Student: An isoleucine sits on a strand at this site, flanked by acidic residues. The target is a peptidase A2 domain-containing protein from unclassified Candidatus Altiarchaeales, possibly just one domain, and the binder is a nanobody, numbered sequentially.

Target: MDMILFPDWNIESFTFDVQIGNEKFIGFVDTGADDTAIKEESYIRTKREPLPVTVDVETLSGVKALPQDIVEIEFLGISRTSRIVISPRKFAPSLEKTGVEVLIGRRHLNKVVITIDSDSGIEISEKSYS

Starting nanobody: DVQLVESGGGLVQPGGSLRLSCAASGRISSSYLFGWFRQAPGKEREFVVAIPWGPGGDDAVSLEGRFTISRDNAKNTVYLQINSLRPEDTAVYYCASEDVGSGKRSSLGRGGAYWGQGTLVTVSS

Backbone model:
């Protein structure tokens, strides 16, 4: 079981390195989102091409059809392969100030345990199997 | 050096259903992506559906809801279920696979992908 600790309760403590292909990005876990999202300009650095099928995503301005891909993401000692959404828009202002490029949603948290502890911070680990 | 063998193609009536199989051999790890493409006569190859092989990747991406994909990891086999078949579904269906792991730049259906020989699906009244 891999265990990652975030002892501080500020937004910068929640940022971390994310690997996609040969490129590194600044990531952030967003358990409120179904889909993992990457900024379009960051996705371009991967030199990948999106799948030829878009996905409808609910936004503040309505439903939008966004490009998608299926990629392996390595982060926090964890590796997960699932779909990502390529977002042409900026993230929330607080996230923009941190330089976040990838929002890790629940699709890349499959079989991951997240523990929130006010004393030890936030821990992320893989679910154990026998 | 992954090898893929499709099966299950045939003649079906409109409105019917068909299940295609793709048996894989060779080394397959959790970072692999499996998918189906199709090519109708006189048309370019078209993406149909894809699914990740390993943990954390249960969600498929499909062209439309009539196509569903599943996997049987014990048999190294991927299945494409096609429901509500239409004449325009007539095509050769290809299984494809590639390693989308860290350090790879390829996308499914591009350089580095493995392809089967195809299986013909004919939908006619």
């Amino acid at each position: 079981m891999d265990m990652i600790l975030f002892p501080d309760w500020n937004i910068e403590s929640f940022t971390f390195d994310v690997q996609i292909g040969n490129e590194k990005f600044i990531g952030f876990v967003d358990t409120g989102a179904d889909d993992t999202a990457i900024k379009e300009e960051s996705y371009i650095r991967t030199k990948r091409e999106p799948l030829p099928v878009t996905v409808d995503v609910e936004t503040l301005s309505g439903v939008k059809a966004l490009p998608q891909d299926i990629v392996e993401i390595e982060f926090l000692g964890i590796s997960r392969t699932s779909r990502i959404v390529i977002s042409p828009r900026k993230f929330a202002p607080s996230l923009e100030k941190t330089g976040v490029e990838v929002l890790i949603g629940r699709r890349h948290l499959n079989k991951v345990v997240i523990t929130i502890d006010s004393d030890s911070g936030i821990e992320i680990s893989e679910k154990s199997y026998s | 050096d992954v090898q893929l063998v499709e099966s299950g193609g045939g003649l079906v009536q409109p409105g019917g259903s068909l299940r295609l199989s793709c048996a894989a051999s060779g080394r397959i790890s959790s970072s692999y992506l499996f998918g189906w493409f199709r090519q109708a006569p006189g048309k370019e190859r078209e993406f149909v559906v894809a699914i990740p092989w390993g943990p954390g990747g249960d969600d498929a991406v499909s062209l439309e809801g009539r196509f569903t994909i599943s996997r049987d990891n014990a048999k190294n086999t991927v299945y494409l279920q096609i429901n509500s078949l239409r004449p325009e579904d007539t095509a050769v269906y290809y299984c494809a696979s590639e390693d989308v792991g860290s350090g790879k730049r390829s996308s499914l259906g591009r350089g580095g992908a493995y392809w089967g020989q195809g299986t013909l699906v004919t939908v006619s009244s």

How do they meet?

Tutor: That isoleucine, target I70, lies against binder L33 and V61. Binder F47 covers target L51, P52 and V53, binder D59 pairs with target R107, and CDR3 makes polar contacts around target E49 and E72. All structures and binding changes here are computed by a prediction model, not measured.

Student: What does the swap V100F in CDR3 do?

Tutor: It is predicted to bind worse. The valine only grazes target R48, I70, E72 and T81, and with phenylalanine there is no reliable pose to explain the loss. The starting design remains the parent.

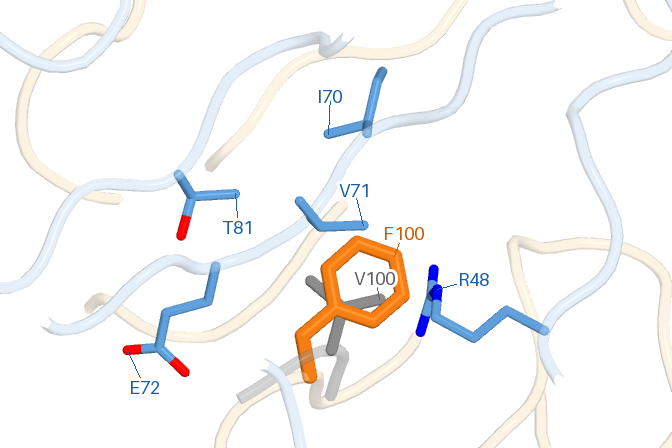
V100F near target R48, I70, E72 and T81, with the old side chain gray, the new one orange and target residues blue. The close-ups each come from a single predicted structure, whose polar contacts are dashed; only those that persist from model to model count as bonds in the text.

Student: And P55D, in CDR2?

Tutor: That is a predicted gain, and it becomes the parent. Proline hardly reaches target N110, whereas aspartate lies against target K111 and forms a salt bridge. Complementing that lysine's charge probably explains the benefit.

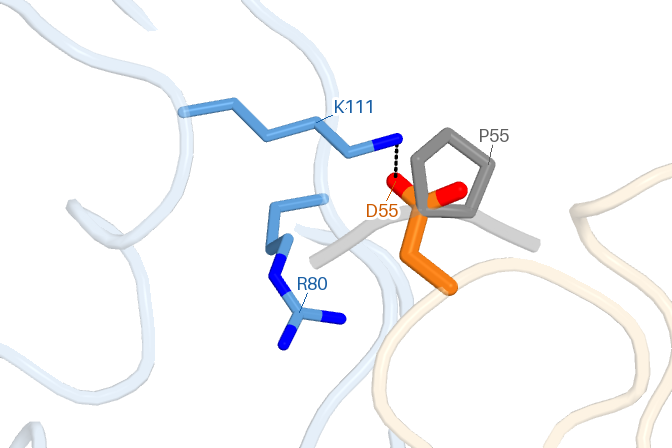
P55D with target R80 and K111.

Student: What about V100F on this parent?

Tutor: It scores below the parent and is dropped. The valine's backbone hydrogen-bonds to that of target E72 here, while the variant again has no dependable pose.

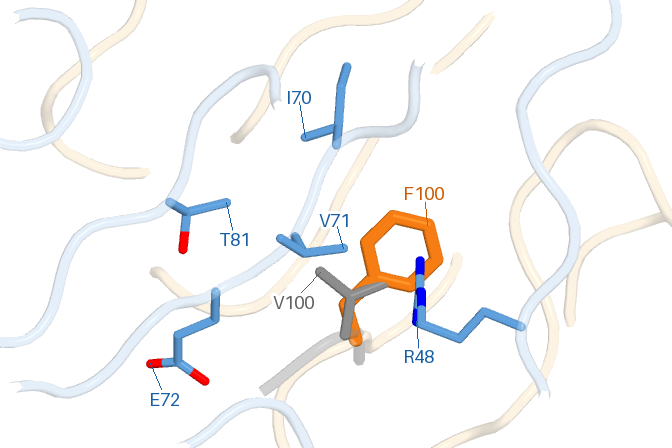
V100F with target R48, I70, V71, E72 and T81.

Student: How does S31G/R105L/R110K fare?

Tutor: It is predicted to be deleterious. Position 31 stays marginal, and leucine removes a positive charge near target K47. But lysine fails to keep binder R110's salt bridge to target E49, and binder S102 loses its bonds to target E72. Those losses may outweigh any relief from repulsion.

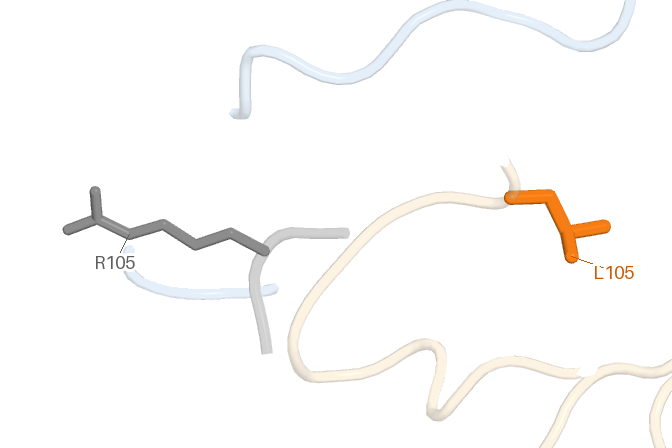
R105L, with the old binder laid onto the new pose and no target residue close enough to draw.

Student: The next step is S30D/V100I/S102P.

Tutor: A predicted loss. Binder I100 gains packing on target I70, and D30 makes no lasting contact. Proline rests on target E72 but lacks serine's hydroxyl and backbone NH, and the hydrogen bonds to target E72 and E74 vanish, as does binder G103's to target G21. Packing may be poor compensation for them.

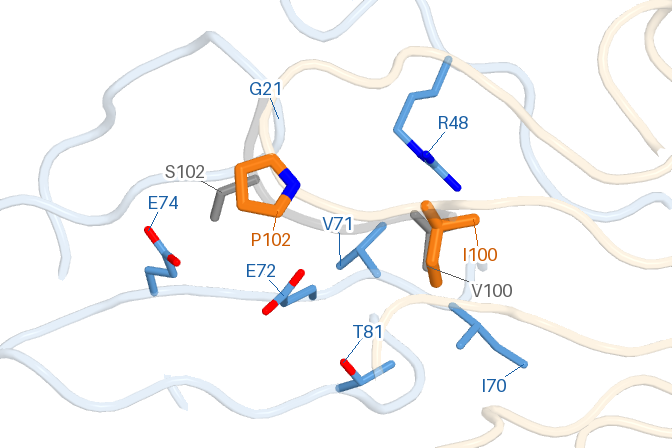
V100I and S102P with target G21, I70, E72 and E74.

Student: What about G103R/S107Q/A113S, all in CDR3?

Tutor: This is predicted to bind better and is carried forward. Binder R103 keeps the backbone bond to target G21, adding packing on target Q19 and a salt bridge with target E74. Binder Q107 still bonds to the backbone of target E49 and now lies against target R48. Position 113 stays out of contact. The longer side chains plausibly help, though their shares can't be separated.

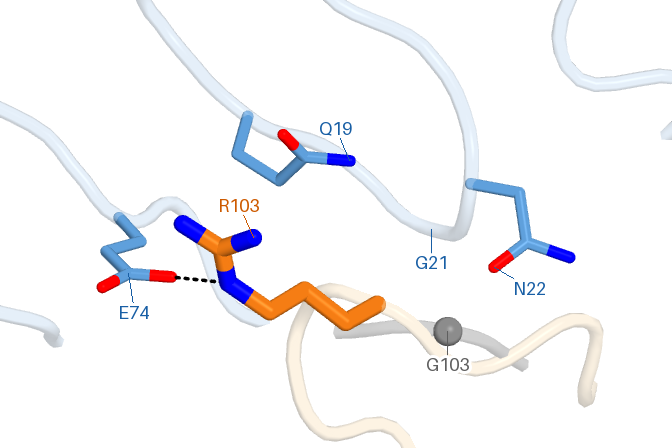
G103R with target Q19, G21, N22 and E74.

Student: And S102R/R103T/K104R?

Tutor: It scores far below the parent. Arginine at 102 loses serine's hydrogen bonds to target E72 and E74, threonine gives up all of R103's contacts, and position 104 remains peripheral. The loop seems to lose its hold, even with an arginine offered to the acidic patch.

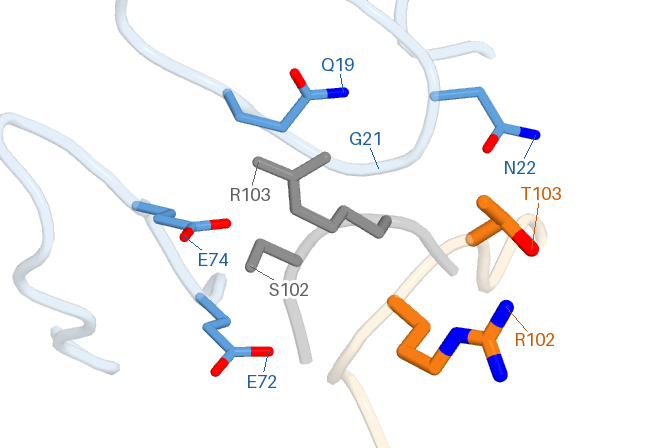
S102R and R103T with target Q19, G21, E72 and E74.

Student: What happens with Y32H/V100F?

Tutor: The pair is predicted to stabilize the complex and becomes the parent. Where valine made only glancing contact, binder F100 packs against target R48, V71, E72 and T81. Binder S31 takes over from S102 in bonding to target E72, and binder E98 gains a salt bridge with target R48. Neither residue at 32 makes steady contact. Histidine, or the CDR3 swaps already kept, may let the ring settle, but the contacts don't show how.

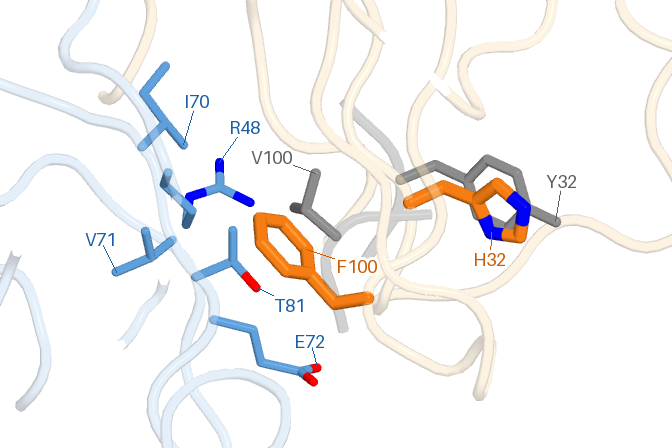
V100F and Y32H with target R48, V71, E72 and T81.

Student: How about L33H/A50V, in CDR1 and CDR2?

Tutor: That is predicted to bind far worse, with no trustworthy pose. In the parent, binder L33 packs on target I70 and binder A50 just brushes it. A polar ring may suit that hydrophobic spot badly, or valine may crowd it.

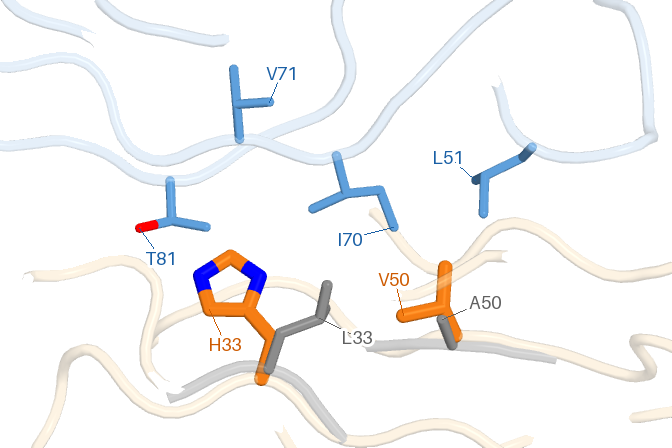
L33H and A50V, laid onto the earlier design's pose, with target L51, I70, V71 and T81.

Student: And S30Y alone, in CDR1?

Tutor: It scores below the parent. Serine scarcely meets target T81, while the tyrosine variant makes a backbone hydrogen bond to it. The contacts don't account for the loss, and serine stays.

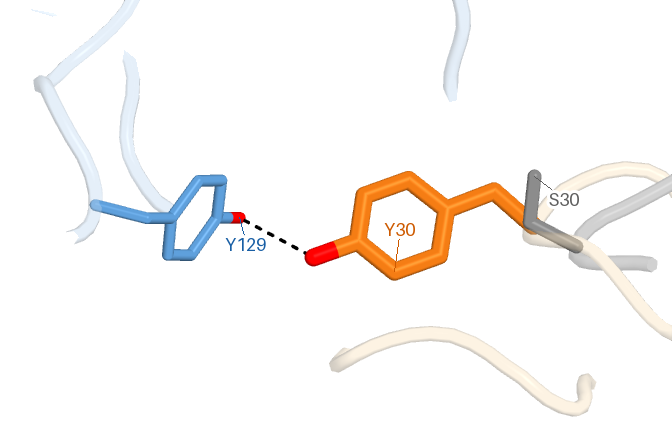
S30Y with target Y129.

Student: What does D55S/G56L/R103Y do?

Tutor: It brings a large predicted loss. Binder L56 adds packing on target R80, N110 and K111, and Y103 engages target N22, whereas R103 has no steady contact in this parent. However, serine forfeits the salt bridge to target K111, and binder F100 slips off target T81. The missing charge is a likely contributor.

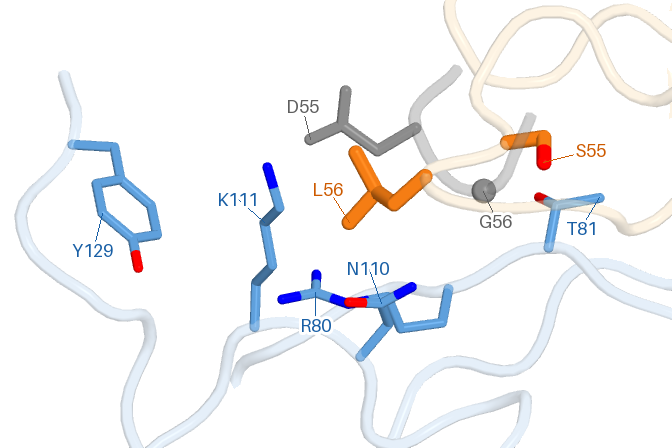
D55S and G56L with target R80, T81, N110 and K111.

Student: What about D59S, also in CDR2?

Tutor: It is predicted to be strongly deleterious, and no convincing pose emerges. The aspartate hydrogen-bonds to target S82 and pairs with target R107. Serine is shorter and uncharged, so this single swap suggests that the carboxylate is an anchor.

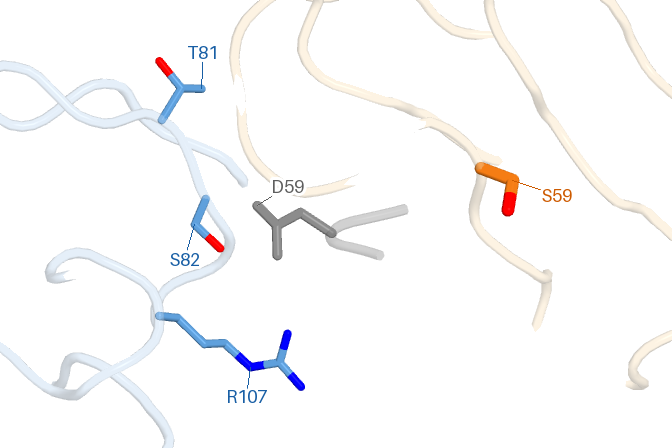
D59S, laid onto the earlier design's pose, with target T81, S82 and R107.

Student: And S30N/S31D/Q107E?

Tutor: It is predicted to destabilize the complex greatly, leaving the pose uncertain. Binder S30 contributes little contact, but S31 bonds to target E72 and Q107 to the backbone of target E49. Both become acids beside acids, so repulsion is a reasonable guess.

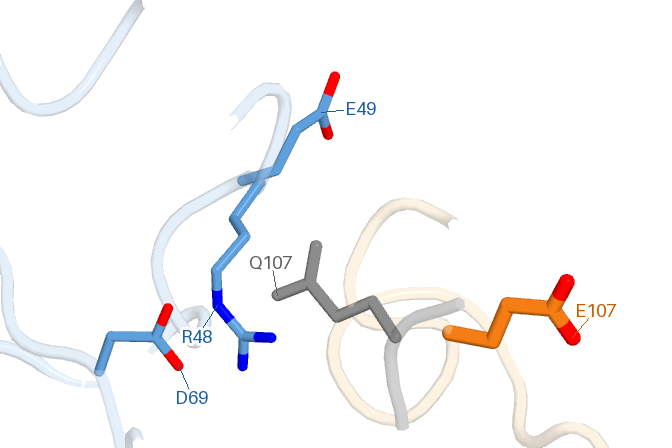
Q107E with target R48, E49 and D69.

Student: How does R105S, in CDR3, compare?

Tutor: It scores above the parent and is kept. Arginine bonds to the backbone of target T46 and lies against target K47, while serine makes no steady contact. Removing a positive charge beside a lysine may be worth more than those contacts. Leucine removed it too, but came with other swaps that could mask a benefit.

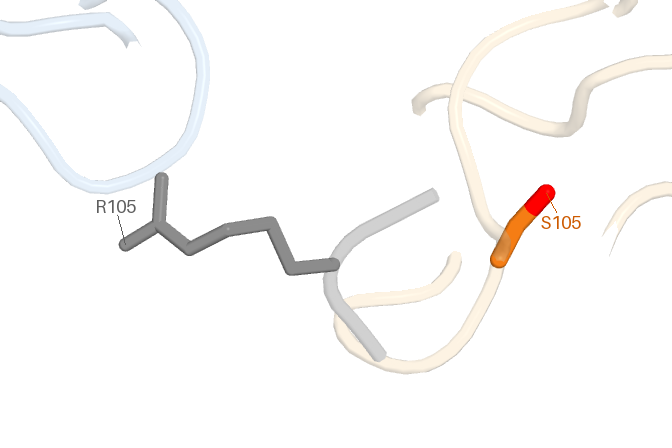
R105S, with the old binder laid onto the new pose and no target residue close enough to draw.

Student: What about F100D/Q107D?

Tutor: That is predicted to bind much worse, without a credible pose. Binder F100's ring on target V71, E72 and T81 is gone, as is the glutamine reaching target R48 and E49. Each short acid would probably sit near a target glutamate.

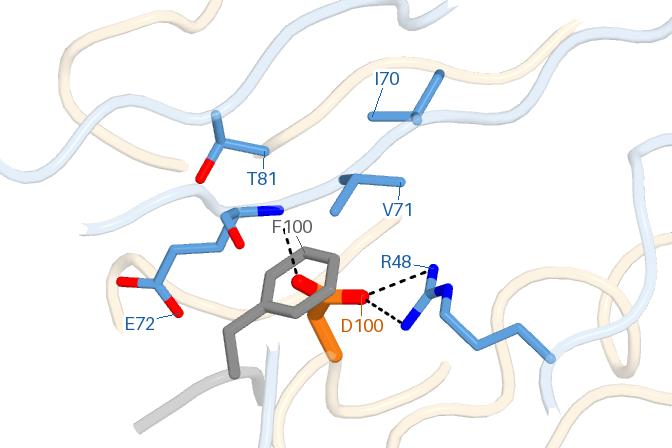
F100D with target R48, V71, E72 and T81.

Student: And S31R/E98K/F100Y?

Tutor: A large predicted loss, with the pose unresolved. Lysine reverses the charge that pairs binder E98 with target R48, arginine replaces the small serine bonded to target E72, and the packed ring gains a hydroxyl. Any could hurt, so tyrosine can't be judged alone.

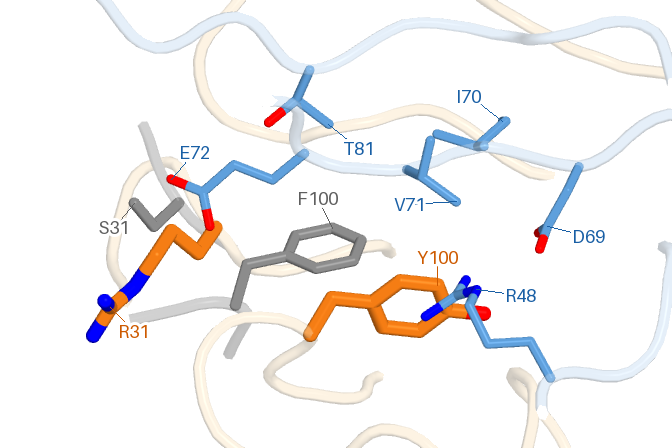
F100Y and S31R with target R48, V71, E72 and T81.

Student: What does F100V do by itself?

Tutor: It scores far below the parent. Valine only skims target E72 and T81. Binder S102 regains bonds to target E72 and E74, but the links from binder S31 to target E72 and binder E98 to target R48 disappear. The ring thus appears to support its neighbours' contacts in this background, despite its predicted losses in earlier parents.

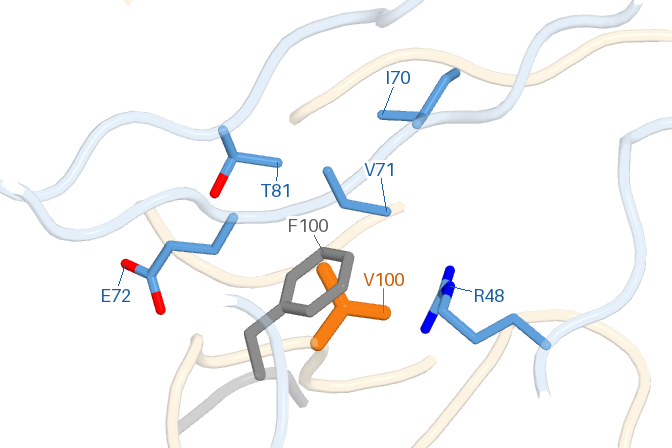
F100V with target R48, V71, E72 and T81.

Student: And D55I?

Tutor: It is predicted to bind far worse, with no reliable pose. Aspartate both packs on target K111 and pairs with its charge, which isoleucine cannot do. Together with proline and serine at this position, that points to the charge as what matters.

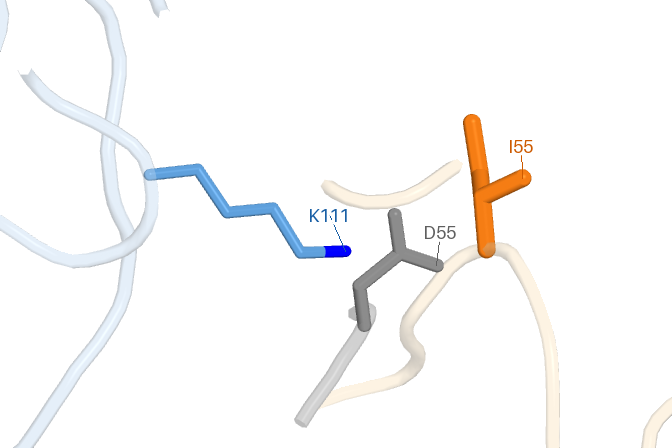
D55I, laid onto the earlier design's pose, with target K111.

Student: Which design comes out best?

Tutor: The one carrying Y32H/P55D/V100F/G103R/R105S/S107Q/A113S. It is predicted to bind far better than the start, with a confidently modelled interface.

Final nanobody: DVQLVESGGGLVQPGGSLRLSCAASGRISSSHLFGWFRQAPGKEREFVVAIPWGDGGDDAVSLEGRFTISRDNAKNTVYLQINSLRPEDTAVYYCASEDFGSRKSSQLGRGGSYWGQGTLVTVSS

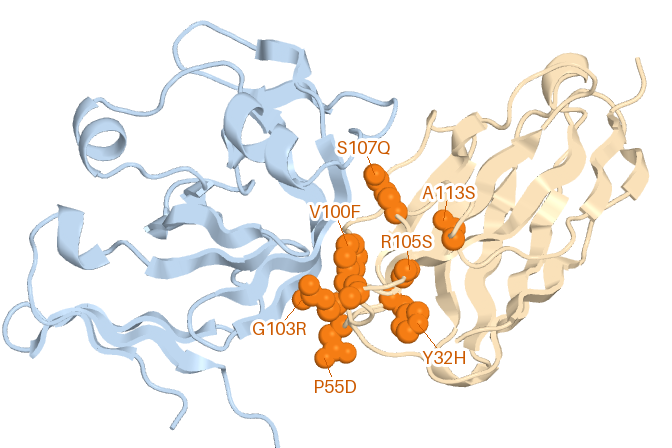
The final complex, with the target pale blue, the binder pale orange and side chains that differ from the start as orange spheres.

Student: So what does this target want from a binder?

Tutor: The predictions favor a hydrophobic centre ringed by matched charges. Binder L33 and V61 cover target I70, and binder F47 covers target L51, P52 and V53, though V61 and F47 are never varied. Phenylalanine at 100 suits target V71, E72 and T81, but only in the later background, with H32 and the revised CDR3.

Around that, they favor acids at binder 55 and 59, facing target K111 and R107, and less certainly at 98, facing target R48. The best design also has neutral hydrogen-bonding side chains at binder 31 and 107, for target E72 and E49, and binder R103 bonded to target N22.

They disfavor losing those acids and keeping arginine at binder 105 beside target K47. From grouped swaps, they also caution against acids at binder 31, 100 or 107, and against polarity or crowding over target I70.